Designing a minibinder against a DUF2141 protein

A tyrosine lies among nonpolar side chains on the strands of the target, a DUF2141 domain-containing protein from Bacteroidota, with loops rich in lysine and arginine nearby.

Target sequence: MINKLLITTVIFFAGLMTGFSQHTDLTIVIHGTQNNKGVIRIGVFSNADNFKVKTNPVDSAVVEINDKGSAIYTFHKLPPGTYAIAVYHDENNDGTLNKRQMGIPVEGIGFSNLTKSSRRPPDFEKVVFNLKEEPLTLEIPLFYNKKSH

Starting binder, a helical chain of 93 residues: MKIIEEIIKAVKEKKIGEKDREEIYEKFYKVIEKLAEKGIDPFSAEMALEFFDYDLYYAKEAENDEEKEEIKETLLEILEILKKLYKEVFENE

Folding the sequences together gives this model.
Amino acid sequence: MINKLLITTVIFFAGLMTGFSQHTDLTIVIHGTQNNKGVIRIGVFSNADNFKVKTNPVDSAVVEINDKGSAIYTFHKLPPGTYAIAVYHDENNDGTLNKRQMGIPVEGIGFSNLTKSSRRPPDFEKVVFNLKEEPLTLEIPLFYNKKSH
Amino acid sequence: MKIIEEIIKAVKEKKIGEKDREEIYEKFYKVIEKLAEKGIDPFSAEMALEFFDYDLYYAKEAENDEEKEEIKETLLEILEILKKLYKEVFENE
């Protein structure tokens, strides 16, 4: 029998457990990519300090960009609560921690509840949303800086 | 801990030119690298580097002293939180 977990790789085991869980599904739809190189990195944060530094997310994902220039991911293990999402387009996905090359920050960034471009990361309070018992889908556009050469 | 305090001092005292940005980033990277080695969420390490440098870049590019000081305040807030995290991971205080 064909394994139905190919589309939901992170949740292949959690798919069976969704019917037993007290957790709520959160689906993130990222769009507005300038190219399909690399991956989209998603962080889910439940407090302002962790969001400000971008450390210790309560959950995270690395997502491939599809043919339509979008990335879609569903988090299955989040309890109801208040969260903020930060995403970035890692065009040079190498799978390891590397120093950034200096220059203009050119990788696209996005945040929950932020539909206008922002030069700098916003505060947690500006971008929070509430996840309740019902599944939620959020759309997050990416915004890119212009290169300066 | 000493590295984080060096970064804090640099942010407070310097105008944040390109060379300042490079030096501050190098030290910030070393702190994040040490945290990642201790198993602090390795996926978030790249986010921390990316987003800190967004603020650092715009501190360098600030059009006037007011904007620069606002961005420096943000950088200092990040660094104070990072200092607490560093203590939790590497110290028992």

All structures here, and all verdicts on stronger, weaker or unchanged binding, come from computation rather than measurement. Each variant is made from and compared with the best design so far, called the template.

What does I78V do on binder helix 4, where isoleucine rests against target Lys52 and Val53? The variant ranks lower. Valine reaches the same residues but, being a carbon smaller, probably fills the space less well.

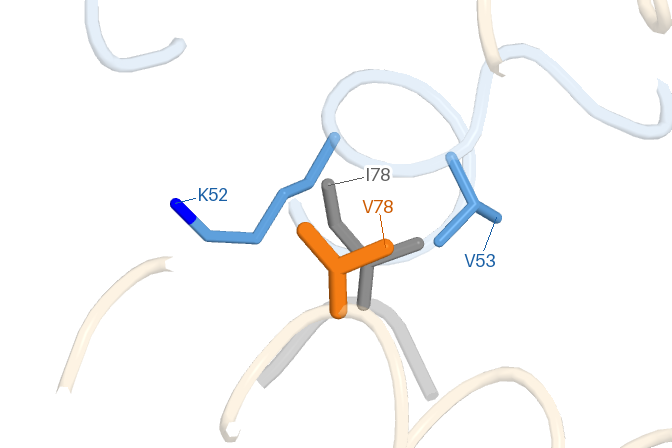
I78V beside target Lys52 and Val53, with the old side chain gray, the new one orange and target residues blue. Throughout, dashed lines are the polar contacts of just the one model drawn; a bond that most other predictions lack is treated as absent in the text.

How does F51W+I71L+I81Y fare, when binder Phe51 occupies a pocket lined by target Tyr88, Ile109 and Phe111, Ile71 meets target Arg120, and Ile81 meets target Asp49, Lys52 and Val53? It ranks far lower, and no reliable complex is predicted. The larger rings may crowd the interface, but no single replacement can be blamed.

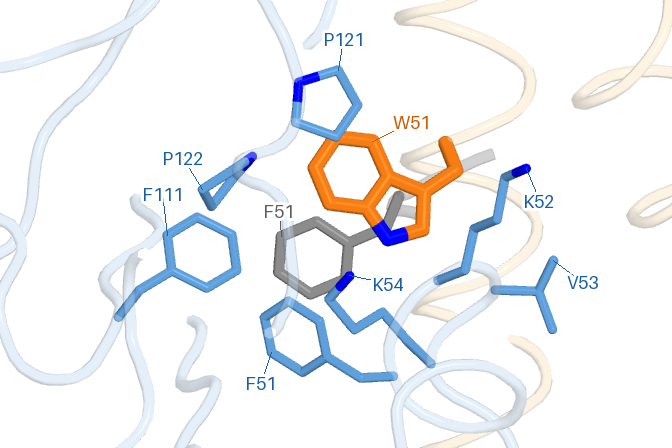
Binder F51W with target Lys54, Phe111 and Pro121.

What about F51M alone, replacing the ring that touches target Lys54, Ala86, Tyr88, Ile109, Phe111 and Pro121? This ranks lower. Methionine misses Ala86 and Tyr88, suggesting that a slender chain cannot fill the pocket as phenylalanine does.

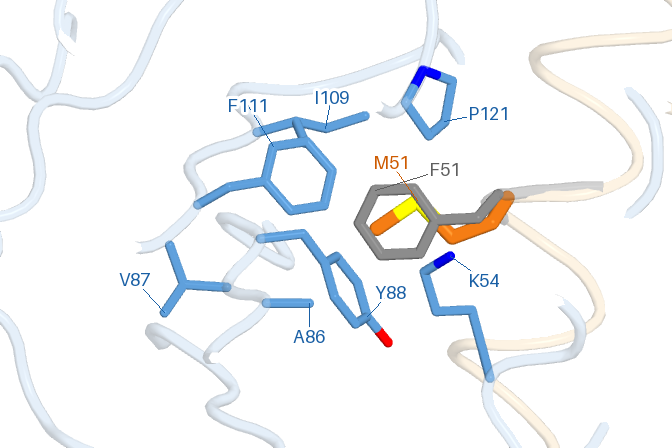
F51M among target Ala86, Tyr88, Ile109 and Phe111.

Does Y29D matter on helix 2, where tyrosine lies against target Leu97 and Lys99? The ranking is about level, and the template stays. Aspartate makes no lasting contact, and binder Glu26 loses its salt bridge to target Lys99. The contacts do not explain why these losses cost so little.

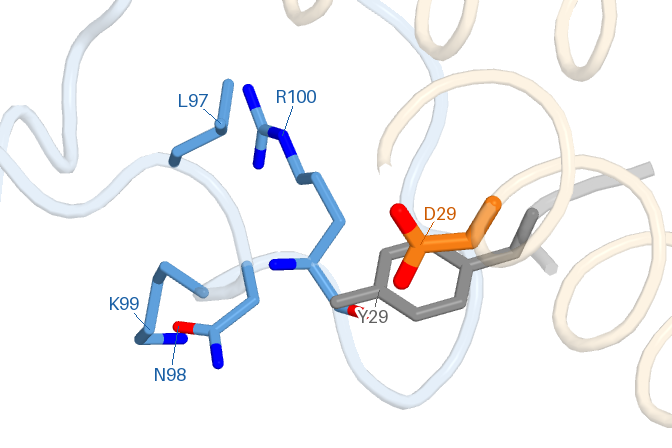
Y29D near target Leu97 and Lys99.

What comes of M47Y+F51W+L82F, with binder Met47 against target Gly43, Phe45 and Tyr88, binder Phe51 in its pocket, and binder Leu82 grazing target Val53? The combination ranks far lower. Tyrosine hydrogen-bonds to the target's Val87 backbone but leaves Gly43 and Phe45, tryptophan misses Ala86 and Tyr88, and the new phenylalanine meets target Val53 and Thr55. Poor pocket fit is plausible, though the effects cannot be separated.

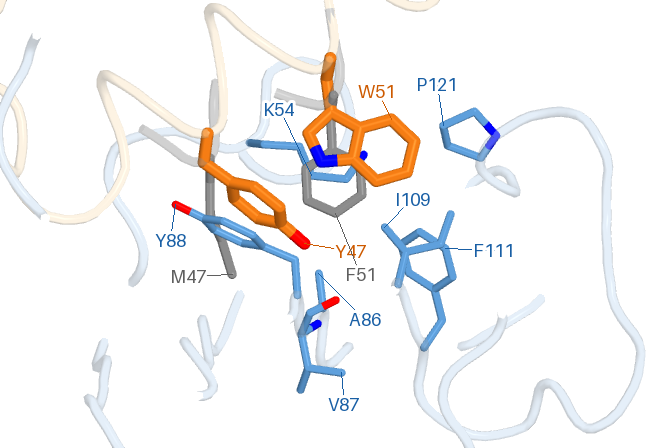
M47Y+F51W with target Lys54, Val87, Tyr88 and Phe111.

And E18F+R21T+F51I, where binder Glu18 brushes target Met102, Arg21 hydrogen-bonds to the target's Gly103 backbone, and Phe51 fills the pocket? It ranks far lower, with no dependable binding arrangement. Branched isoleucine may suit the pocket badly, but the other replacements could also be responsible.

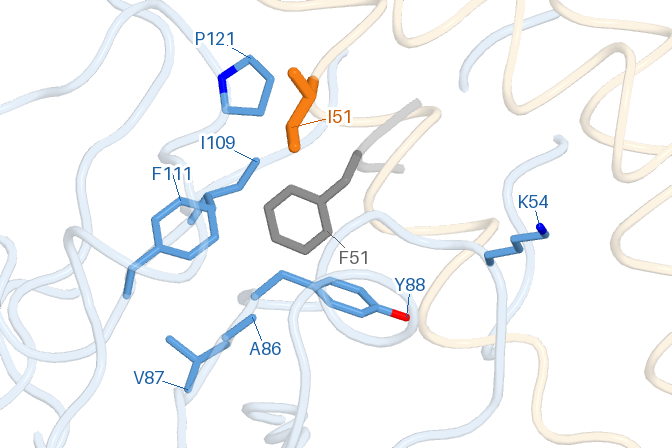
F51I among target Tyr88, Ile109 and Phe111.

What happens with A48S on helix 3, where alanine only skims target Val53, Lys54 and Thr55? The variant ranks higher and becomes the template. Serine hydrogen-bonds to the backbone of Val53 and Lys54, while binder Ser44 gains bonds to the backbone of target Lys54 and Asn56. A small hydroxyl seems to secure this loop without crowding it.

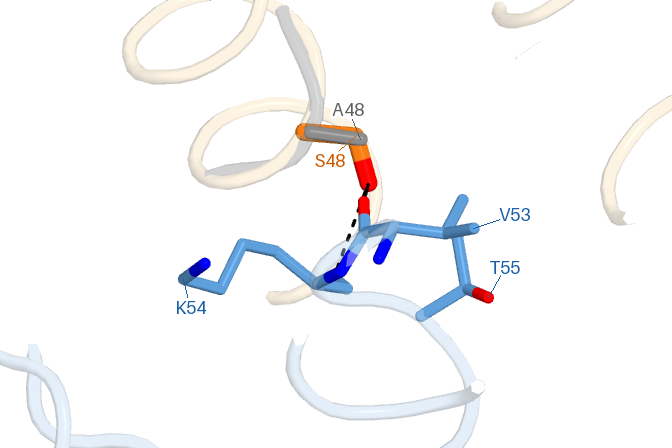
A48S beside target Val53, Lys54 and Thr55.

How does E26K do, given the glutamate's salt bridge to target Lys99? It ranks lower. The new lysine finds no stable partner, probably because attraction has turned into repulsion.

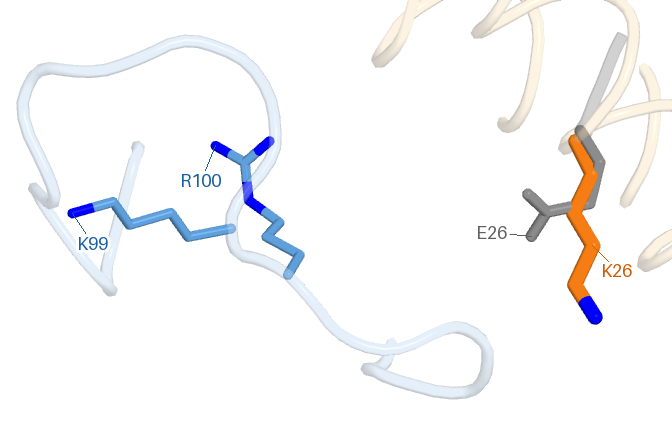
E26K near target Lys99 and Arg100.

What follows from E67W on helix 4, where glutamate pairs with target Arg119? This one ranks far lower. Tryptophan leans on the arginine, but the salt bridge is gone and the binder shifts, losing polar contacts as far away as helix 2. Bulk appears to be a poor substitute for charge here.

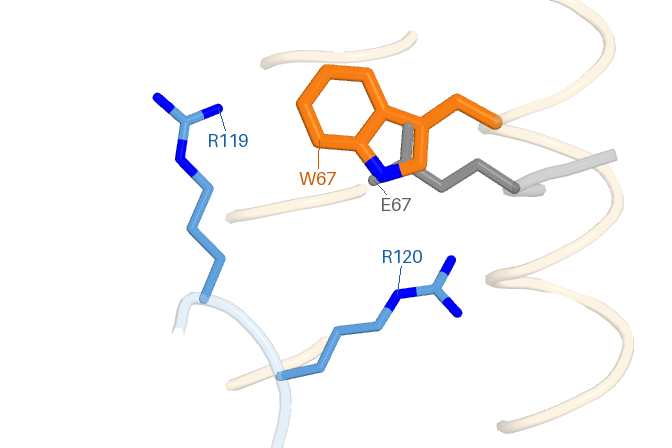
E67W with target Arg119 and Arg120.

Where does S44N land, given that the serine bonds to the backbone of target Lys54 and Asn56 and touches Pro57? Lower than the template. Asparagine keeps only the proline contact, its longer side chain presumably placing the polar group out of register.

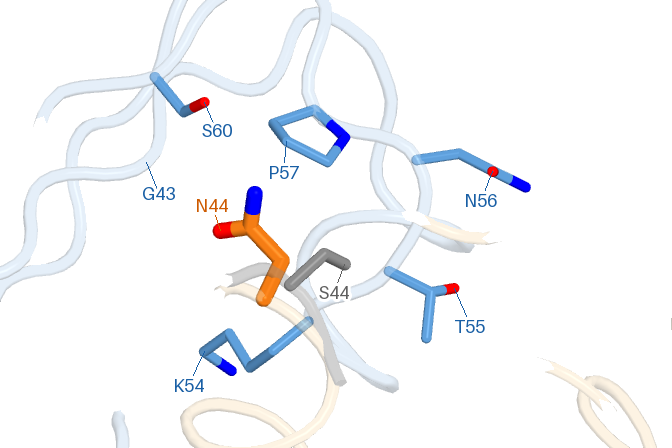
S44N beside target Lys54, Asn56 and Pro57.

What does Y58Q bring, where tyrosine lies against target Arg119 and Arg120 and hydrogen-bonds to Asn145 and the Arg119 backbone? It ranks higher and is carried forward. Glutamine touches and hydrogen-bonds to Arg119. A flexible amide may suit this charged loop better, although contacts also come and go elsewhere, leaving the cause uncertain.

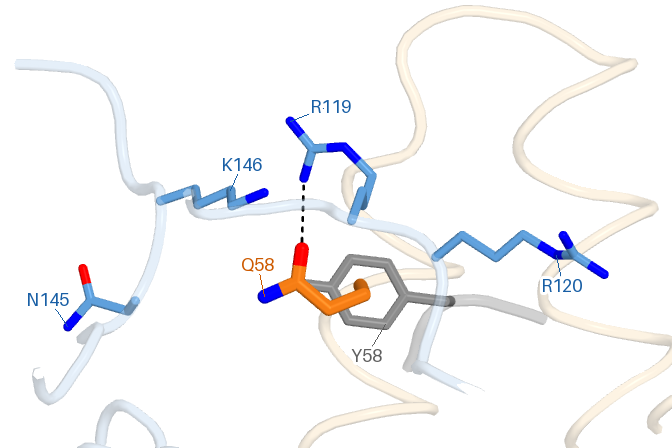
Y58Q with target Arg119, Arg120 and Asn145.

How about T74D on helix 4, where threonine sits against target Pro121? The variant ranks lower. Aspartate forms salt bridges with target Lys52 and Arg120, but gives up the proline and approaches target Asp123. Repulsion and lost packing may outweigh the new pairings.

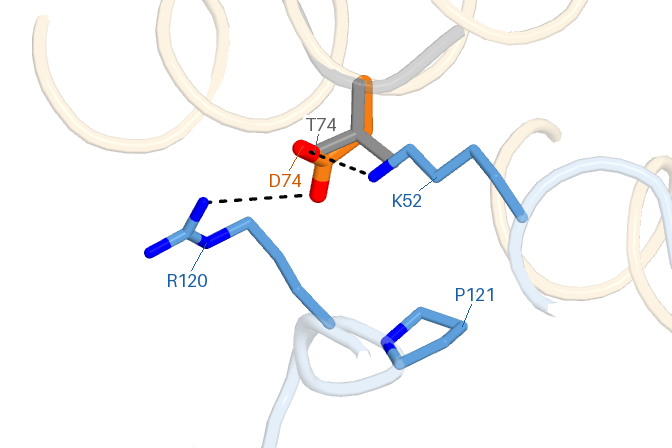
T74D among target Lys52, Arg120 and Pro121.

What is the effect of I78T, at the isoleucine covering target Lys52 and Val53? It ranks far lower. Threonine hardly reaches either, and the binder moves. Since similarly sized valine costs less, polarity probably adds to the penalty for shrinking.

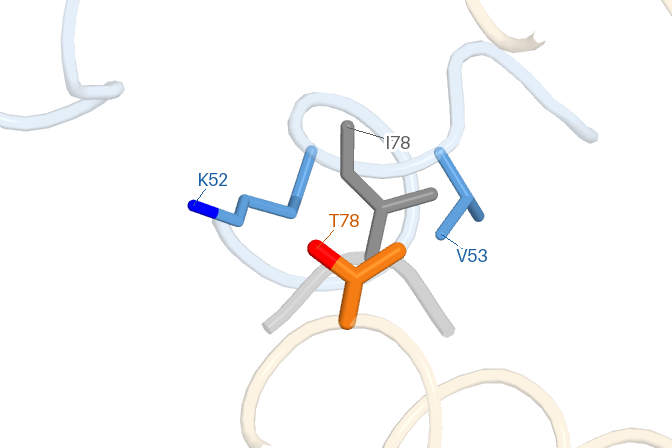
I78T beside target Lys52 and Val53.

And I81V, a turn further along, where isoleucine meets target Asp49, Lys52 and Val53? This ranks lower. Valine keeps those partners, and binder Lys84 even gains a salt bridge to Asp49, so the contacts offer no clear explanation. Looser packing is one possibility.

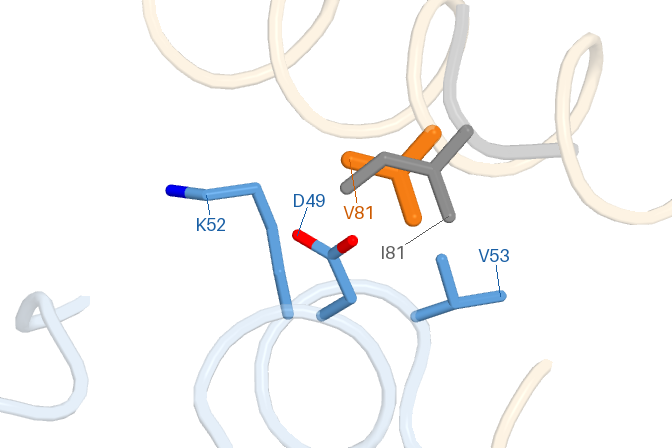
I81V with target Asp49, Lys52 and Val53.

How does I32M+M47F+E91P compare, when binder Ile32 touches target Leu97, Met47 touches target Gly43, Phe45, Lys54 and Tyr88, and binder Glu91 has no regular partner? It ranks higher and takes over as template. Phenylalanine keeps methionine's neighbors and adds target Arg41, Ile42 and Ala86, while Met32 only grazes Leu97 and Pro91 stays unengaged. Fuller packing at position 47 is a likely reason, though that replacement is not tested alone.

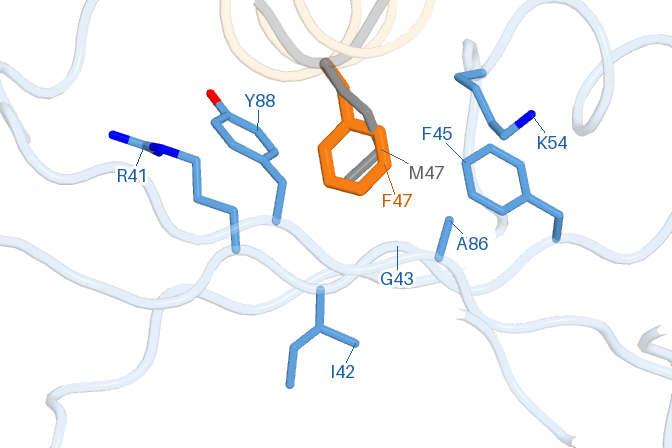
M47F among target Arg41, Phe45, Ala86 and Tyr88.

What does F47V do to that ring's place between the target's Arg41 and Tyr88 strands? The variant ranks lower. Valine reaches only Tyr88, supporting the idea that this pocket needs a large side chain.

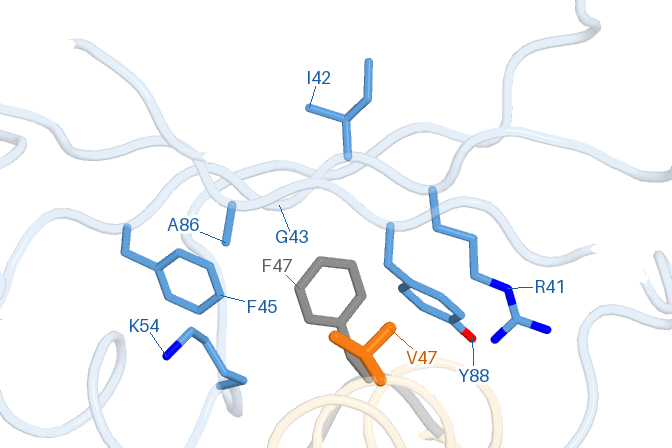
F47V with target Gly43, Phe45 and Tyr88.

How does I78T behave in this template, with isoleucine still against target Lys52 and Val53? It again ranks far lower, now without a credible predicted complex. The intervening replacements apparently cannot make up for this nonpolar contact.

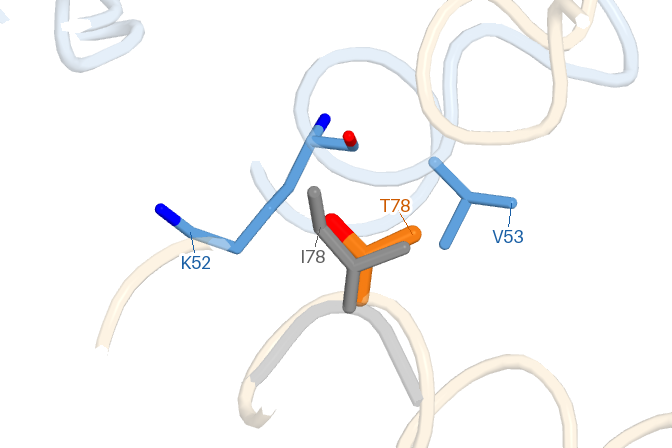
I78T laid onto the earlier design's pose, beside target Lys52 and Val53.

The best design carries I32M+M47F+A48S+Y58Q+E91P. It ranks far higher than the start, and its interface is predicted with confidence.

Final sequence: MKIIEEIIKAVKEKKIGEKDREEIYEKFYKVMEKLAEKGIDPFSAEFSLEFFDYDLYQAKEAENDEEKEEIKETLLEILEILKKLYKEVFPNE

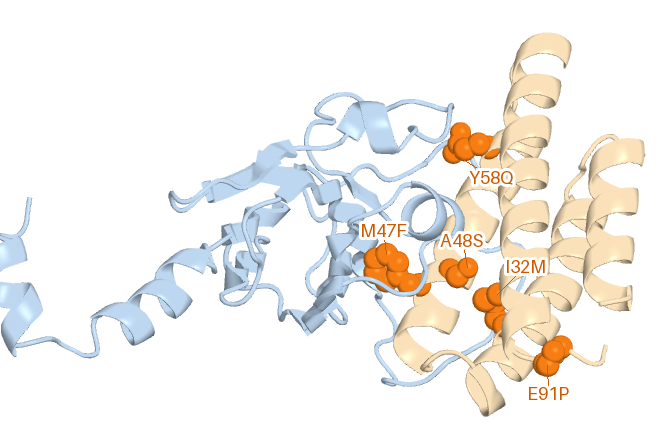
The whole final complex, with the target pale blue, the binder pale orange and side chains that differ from the start as orange spheres.

What, then, does this target want? The predictions favor phenylalanines at binder positions 47 and 51, filling the nonpolar surface around target Tyr88, and isoleucines at 78 and 81 against target Lys52 and Val53. They favor small serines at 44 and 48, bonding to the target backbone from Val53 to Asn56. At the edges, they prefer glutamates at 26 and 67, facing target Lys99 and Arg119, and glutamine over tyrosine at 58.

They disfavor shrinking the nonpolar anchors, making position 78 polar, lengthening Ser44, putting a positive charge at 26 and putting aspartate at 74. Tryptophan at 51 and tyrosine at 47 also look risky, though both appear only in combinations.